The starting design was an 86-residue helical minibinder set against a DUF1071 domain-containing protein from Turicibacter sanguinis. All structures and effects on binding described here were computed, and none was tested experimentally.

Target sequence: MEEVKVVTDELELDVNLFSKLYNLDVSVYKEQLKTERATLDYLSWAQAYQLLIHQDPKAKIVVCENSNGFPLFSQGKHHMVKTQITAFGETKVCWLPVMDSKHNAVQDAPYQINYSKSSITVPAMTARHINDSIMRCLVKNIALFGIGLKLYTGEDLRQYKEVESVQEESITKTQLDQINELSKEKKVEFIQINEYCKANFKAPLDKITRVQGVGIIEMLKNTPDPQQ

Starting binder: SDSPYDPEAQQFRENRETVLKVAKEMDPQEARKFLAGFIKLFLGDDPGGARVFFSRLKELANQNDRDGFPSLLDDFEDFLRRRRRR

The predicted pose of the binder on its target:
């Protein structure tokens, strides 16, 4: 029976089962990823798989393939992998970008990511990147059942160190100009935006970070137009 | 979005109801940390903006405003759809 790509919302995971799987003690299985700034906890594919099979010995894992039989799905510069797991009477599909070891998405050719003080070159996609990304996708897919998800709880983004360098920059003039234009378009007064920033970021609009500024811009873009 | 390129946002949406039901059984600070963990699964190659969602989760939990969690997750889904356009 060919399964439709869309997982129906009517196949609800038992909340009690999810909570049981979420609360499984995985601390004895965890491994550490060293970054320039910190050591981060995670589950390897092998440990995540072992936990899954222990909880459901009949679990089925599929590395999905494109129409040519290759485990890669591409659109323009974007490359993704897809996995499917059937366990506990449910089927969950998971997608992940093909990434290098530093979690940068790879393309067909090398490219640069520019940070405030530096730039890096992301290498062209290799089969190793695809295979590593498949394993990461499987671990994420297993976590969607609750297994190992507890290792990711909290607000620690140290595994995303490259983004932290960008996120700590101050809001830019370009962002402030864009916020001013959106404020006028959506008829949201500056005082409202500034009070939101103070309440949620403990800083006035002109003192928030660049990343917080992205958030303000997105919220304004999603504000309904007042012209009704 | 109409784009087939946003499968992560679709995947996030498909699991949203389950995690909100689980979070309802937690106290607000546990729910905040749990939902932050769920969001982390979807950061992939572009975690830009994640700090604003963690700040919002913290504020909602400090205010005991669990009714704000669904709206926050909706905004994060929109973030997932938009980040592929950069």
């Amino acid at each position: 029976m060919e399964e439709v790509k869309v997982v129906t919302d009517e196949l609800e995971l038992d909340v009690n089962l999810f909570s049981k799987l979420y609360n499984l003690d995985v601390s004895v299985y965890k491994e550490q990823l060293k970054t320039e700034r910190a050591t981060l906890d995670y589950l390897s594919w092998a440990q995540a798989y072992q936990l899954l099979i222990h909880q459901d010995p009949k679990a089925k894992i599929v590395v999905c393939e494109n129409s040519n039989g290759f485990p890669l799905f591409s659109q323009g510069k974007h490359h993704m992998v897809k996995t499917q797991i059937t366990a506990f009477g449910e089927t969950k599909v998971c997608w992940l970008p093909v990434m290098d070891s530093k979690h940068n998405a790879v393309q067909d050719a090398p490219y640069q990511i520019n940070y405030s003080k530096s730039s890096i070159t992301v290498p062209a996609m290799t089969a190793r990147h695809i295979n590593d990304s498949i394993m990461r996708c499987l671990v994420k897919n297993i976590a969607l059942f609750g297994i190992g998800l507890k290792l990711y709880t909290g607000e620690d983004l140290r595994q995303y160190k490259e983004v932290e360098s960008v996120q700590e920059e101050s809001i830019t003039k370009t962002q402030l100009d864009q916020i001013n234009e959106l404020s006028k378009e959506k008829k949201v007064e500056f005082i409202q935006i500034n009070e939101y920033c103070k309440a949620n970021f403990k800083a006035p609009l002109d003192k928030i970070t660049r990343v917080q500024g992205v958030g303000i811009i997105e919220m304004l873009k999603n504000t309904p137009d007042p012209q009704q | 979005s109409d784009s087939p390129y946003d499968p992560e946002a679709q995947q996030f949406r498909e699991n949203r109801e389950t995690v909100l039901k689980v979070a309802k059984e937690m106290d607000p600070q546990e729910a905040r940390k749990f939902l932050a963990g769920f969001i982390k699964l979807f950061l992939g190659d572009d975690p830009g903006g994640a700090r604003v969602f963690f700040s919002r989760l913290k504020e909602l939990a400090n205010q005991n405003d669990r009714d704000g969690f669904p709206s926050l997750l909706d905004d994060f889904e929109d973030f997932l759809r938009r980040r592929r356009r950069r």

The binder's first helix ran from the target's strands, at Met80 and Trp95, to the target helix bearing Val15 and Phe18. From the second helix, binder Phe34, Leu41 and Phe42 met a largely hydrophobic surface that included target Tyr22, Leu144, Leu149 and Tyr152. The third helix lay against target Leu157, Tyr160 and Phe201. This was the first working design.

## Variant 1: Arg32→Phe

Predicted affinity decreased with Arg32→Phe, in the binder's second helix. The arginine had formed a salt bridge with target Glu155, whereas the uncharged ring found no stable partner, and the binder shifted. The mutation was dropped.

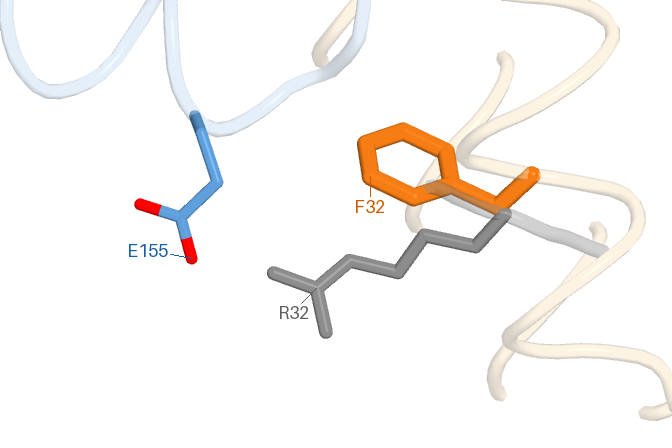
Arg32→Phe beside target Glu155, with the old side chain in gray, the new one in orange and the target in blue. The close-ups each come from a single predicted structure, whose polar contacts are dashed; the discussion ignores those that don't recur across predictions.

## Variant 2: Arg32→Tyr

Arg32→Tyr scored about level with the working design and was not kept. Tyrosine only grazed target Leu157 and Lys161, and the salt bridge to Glu155 went, as did that between binder Glu8 and target Lys140. Losing the arginine's charge therefore cannot alone explain the phenylalanine result. Perhaps the hydroxyl made a ring easier to accommodate in polar surroundings.

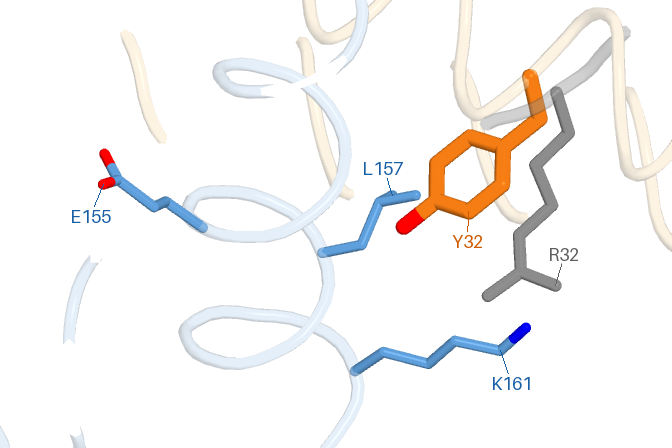
Arg32→Tyr with target Glu155, Leu157 and Lys161.

## Variant 3: Lys40→Asn

Lys40→Asn, further along the second helix, was predicted to be tolerated, with no gain. Lysine had hydrogen-bonded to the target backbone at Tyr152, Gly154 and Asp156. In a shifted pose, the shorter amide lost Asp156 but kept the other bonds and the packing against Tyr152, suggesting that a neutral polar group could serve here. Lysine stayed.

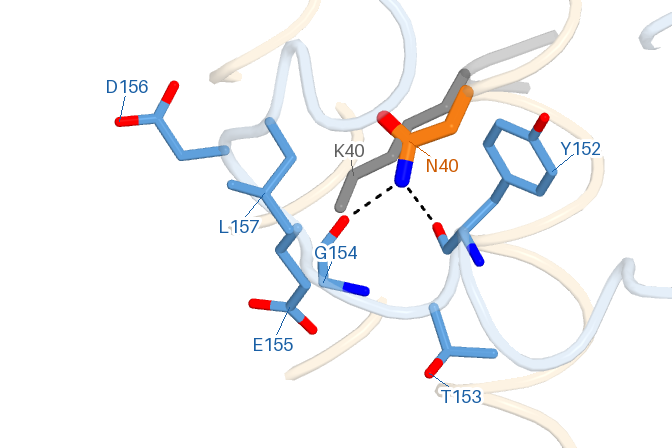
Lys40→Asn beside the target segment from Tyr152 to Leu157.

## Variant 4: Phe54→Tyr

In the third helix, Phe54→Tyr left predicted affinity essentially unchanged. Phenylalanine had rested on target Glu155 and Leu157, while tyrosine made no lasting contact, and binder Pro47 came away from target Tyr160 as the pose moved. That packing apparently contributed little, and the working design remained as it was.

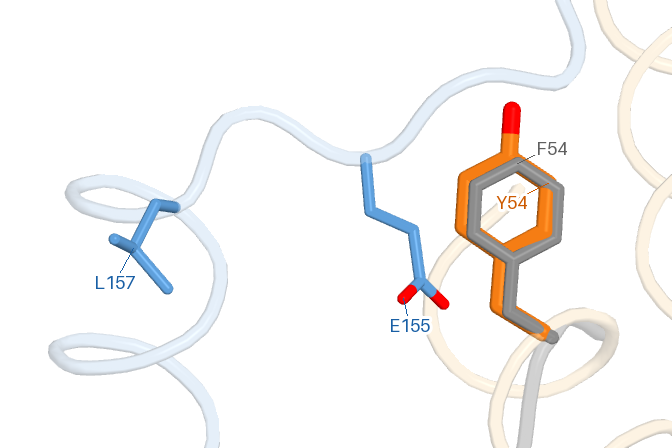
Phe54→Tyr with target Glu155 and Leu157.

## Variant 5: Lys33→Tyr

Lys33→Tyr, in the second helix, was predicted to be severely damaging and was discarded. Lysine had only brushed target Thr153, and the variant could not be placed reliably on the target. A rigid ring may not fit where a flexible chain did, but the contacts do not establish the cause.

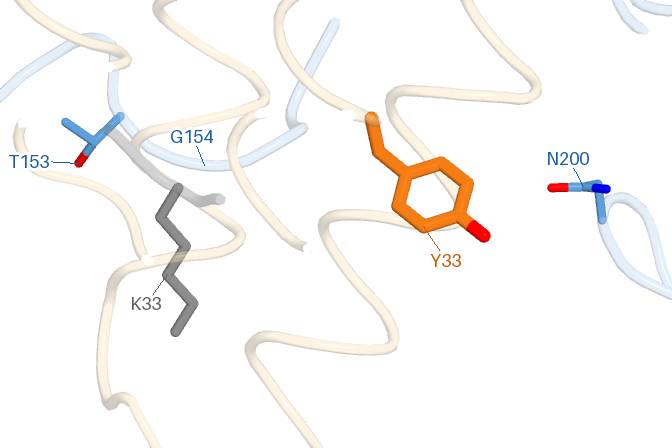
Lys33→Tyr laid onto the earlier design's pose, with target Thr153, Gly154 and Asn200.

## Variant 6: Asp45→Gly

Asp45→Gly, in the loop after the second helix, made little difference to predicted affinity. Aspartate had lain against target Asn104, whereas glycine skimmed several target residues, including Leu40, Lys102 and His103. Binder Lys40 gained packing on target Tyr160 in the altered pose, possibly offsetting the loss. Aspartate was retained.

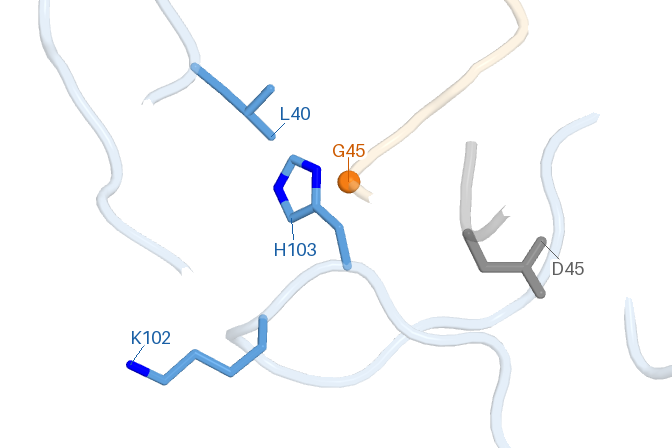
Asp45→Gly near target Leu40, Lys102 and His103, with the old binder laid onto the new pose.

## Variant 7: Leu41→Ala

With Leu41→Ala, the design was expected to be a much weaker binder. This second-helix leucine had nestled among target Ala143, Leu149 and Tyr152. Alanine lost that packing and, as the binder moved, instead touched target Lys140 and hydrogen-bonded to it through its own backbone. A methyl group was probably too small to cover the hydrophobic patch, and leucine stayed.

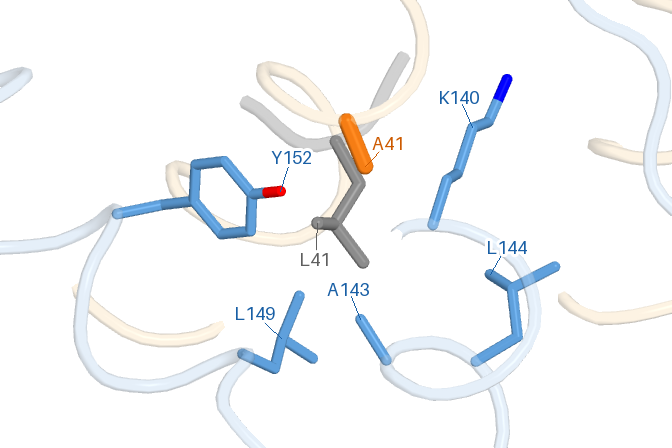
Leu41→Ala among target Lys140, Ala143, Leu144, Leu149 and Tyr152.

## Variant 8: Met26→Leu

Met26→Leu, in the loop between the first two helices, scored about the same as the working design and was set aside. Methionine had leaned on target Tyr22, but the shorter, branched leucine held no consistent contact in the shifted pose. The methionine contact thus seemed dispensable.

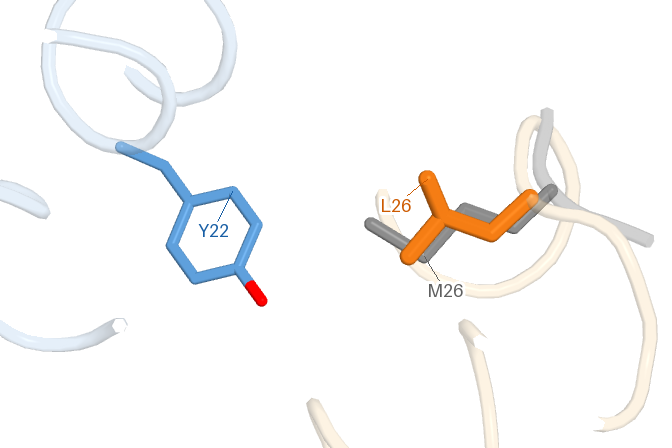
Met26→Leu beside target Tyr22.

## Variant 9: Arg51→Asp

The charge reversal Arg51→Asp, in the third helix, was predicted to be neutral. A salt bridge to target Glu164 gave way to packing against target Leu157 and Phe201. The binder also resettled, gaining among other contacts a hydrogen bond from its Asp45 to target Thr35, which may have compensated. The mutation was not carried forward.

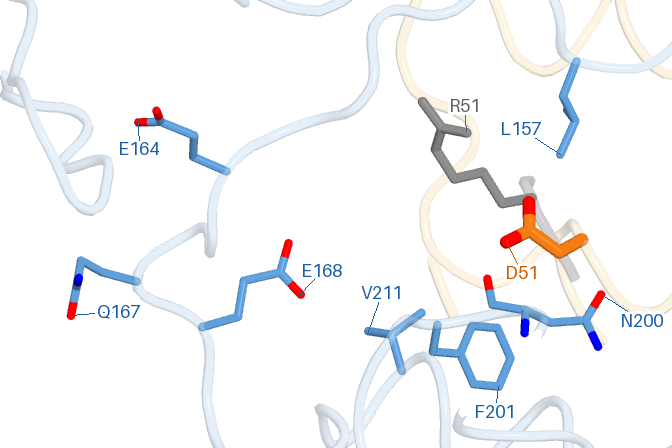
Arg51→Asp with target residues including Leu157, Glu164 and Phe201.

## Variant 10: Arg86→Asp

Predicted affinity held steady with Arg86→Asp, at the binder's C-terminus. Either side chain made only glancing contact with target Lys77. Aspartate offered the complementary charge but formed no salt bridge, perhaps because chain ends tend to be mobile and solvated. The working design kept arginine.

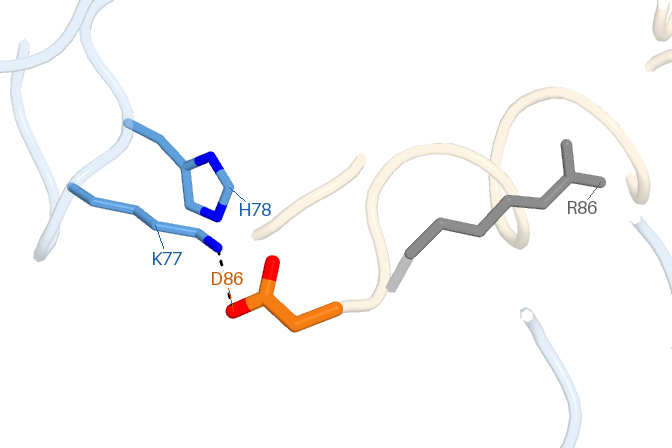
Arg86→Asp near target Lys77 and His78, with the old binder laid onto the new pose.

## Variant 11: Ser3→Thr

Predicted affinity increased with Ser3→Thr, in the N-terminal loop. Serine had no settled partner, whereas threonine packed against Trp95 on a target strand. Its extra methyl group plausibly gave the indole ring a nonpolar surface to meet. The pose also shifted, bringing binder Phe54 onto target Tyr160, so the benefit may not have been wholly local. This variant became the working design.

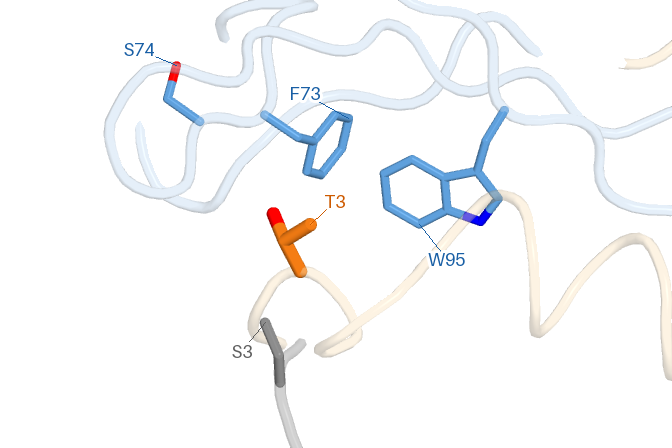
Ser3→Thr near target Phe73, Ser74 and Trp95, with the old binder laid onto the new pose.

## Variant 12: Leu41→Asn

Leu41→Asn scored below the new working design and was dropped. Here leucine had contacted target Lys140, Ala143, Leu144, Leu149 and Tyr152, of which asparagine kept only Leu149 and Tyr152. An amide is near leucine in size but costly to bury without hydrogen-bond partners. Taken with alanine, it suggested that this site needed both bulk and hydrophobicity.

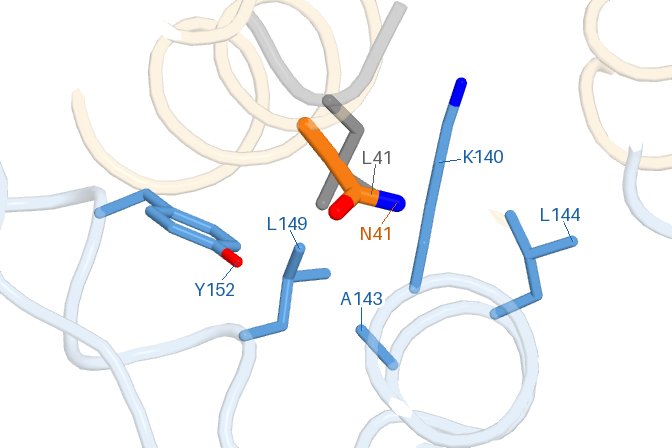
Leu41→Asn among target Lys140, Ala143, Leu144, Leu149 and Tyr152.

## Variant 13: Lys40→Pro

Lys40→Pro was predicted to be damaging and was not kept. Lysine had packed against target Tyr152 and Asp156 and hydrogen-bonded to their backbone, while proline scarcely reached target Gly154. Unlike the tolerated asparagine, proline cannot donate a hydrogen bond, and it may also have distorted the second helix. New packing by binder Asp45 in the shifted pose evidently did not make up the difference.

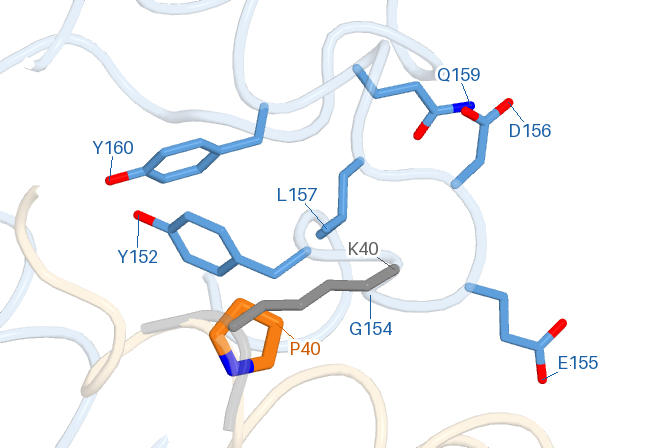
Lys40→Pro with target residues including Tyr152, Gly154 and Asp156.

## Variant 14: Phe34→Gln

Phe34→Gln, in the second helix, was expected to give a weaker binder. The ring had sat among target Phe18, Tyr22 and Leu149, and glutamine held on to Tyr22 alone. Although binder Glu30 gained a hydrogen bond to that tyrosine, a polar side chain was probably a poor substitute in this aromatic, hydrophobic cluster. Phenylalanine stayed.

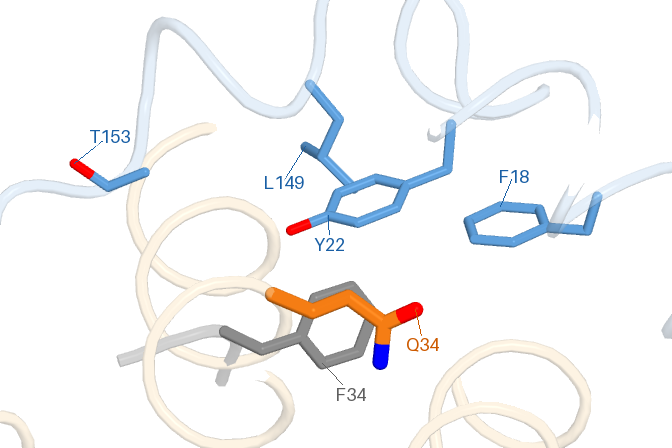
Phe34→Gln with target Phe18, Tyr22, Leu149 and Thr153.

## Variant 15: Pro4→Phe

Pro4→Phe, in the N-terminal loop, was predicted to be advantageous. Proline had rested on target Trp95, whereas the larger ring spread across target Gln75, His78 and Met80, probably covering the strand surface more fully. As the pose adjusted, the backbone of binder Tyr5 hydrogen-bonded to target Gln75, and binder Arg86 settled on target Tyr111 and Ile113. The mutation joined Ser3→Thr in the working design.

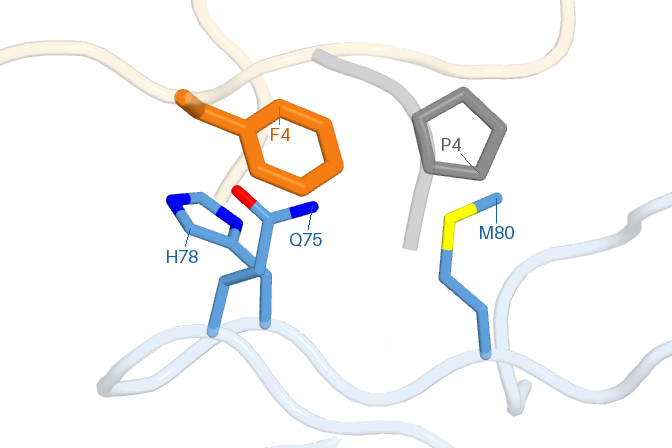
Pro4→Phe near target Gln75, His78 and Met80, with the old binder laid onto the new pose.

## Variant 16: Phe42→Tyr

Phe42→Tyr, late in the second helix, lowered predicted affinity and was rejected. Both rings lay against target Lys140, so the direct contact does not explain the result. The added hydroxyl may have acted through the shift in pose, in which binder Phe4 left target Met80, and binder Lys40 and Gly44 lost their hold on target Tyr160.

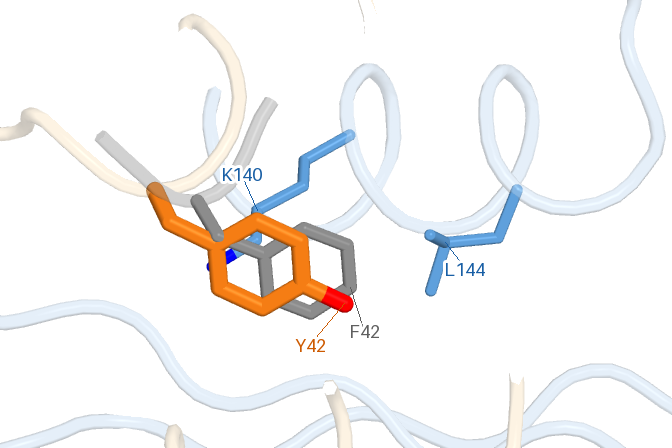
Phe42→Tyr with target Lys140 and Leu144.

## The final design and the target's preferences

The best design overall carried Ser3→Thr and Pro4→Phe. It scored above the start, and its interface was modelled with confidence.

Final binder: SDTFYDPEAQQFRENRETVLKVAKEMDPQEARKFLAGFIKLFLGDDPGGARVFFSRLKELANQNDRDGFPSLLDDFEDFLRRRRRR

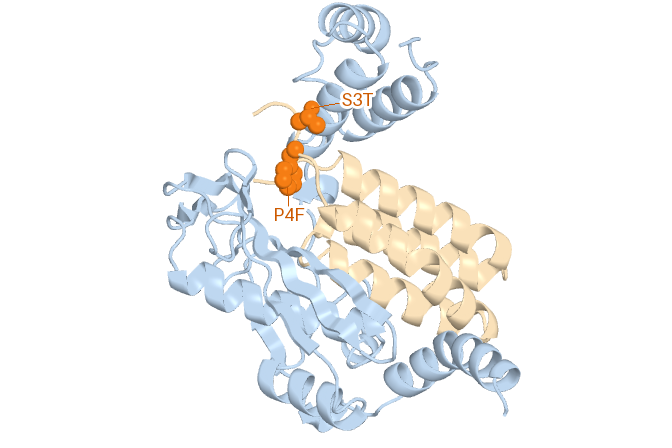
The final complex, with the target in pale blue, the binder in pale orange and the mutated side chains, Thr3 and Phe4, as orange spheres.

The predictions favored a hydrophobic core on the binder's second helix: an aromatic ring at 34 against target Phe18, Tyr22 and Leu149, a bulky aliphatic chain at 41 against target Ala143, Leu149 and Tyr152, and phenylalanine at 42 beside target Lys140. At binder position 40, they favored a hydrogen-bond donor, lysine or asparagine, able to reach the target backbone. The gains came from adding nonpolar surface to the N-terminal loop where it met the target's strands, with threonine at 3 and phenylalanine at 4, although Thr3 was no longer among the final contacts.

Binder positions 26, 45, 51, 54 and 86 each tolerated the one substitution tried, and individual salt bridges appeared expendable. The predictions argued against small or polar residues at 41, glutamine at 34, proline at 40, tyrosine at 42 and especially at 33, and phenylalanine, though not tyrosine, at 32.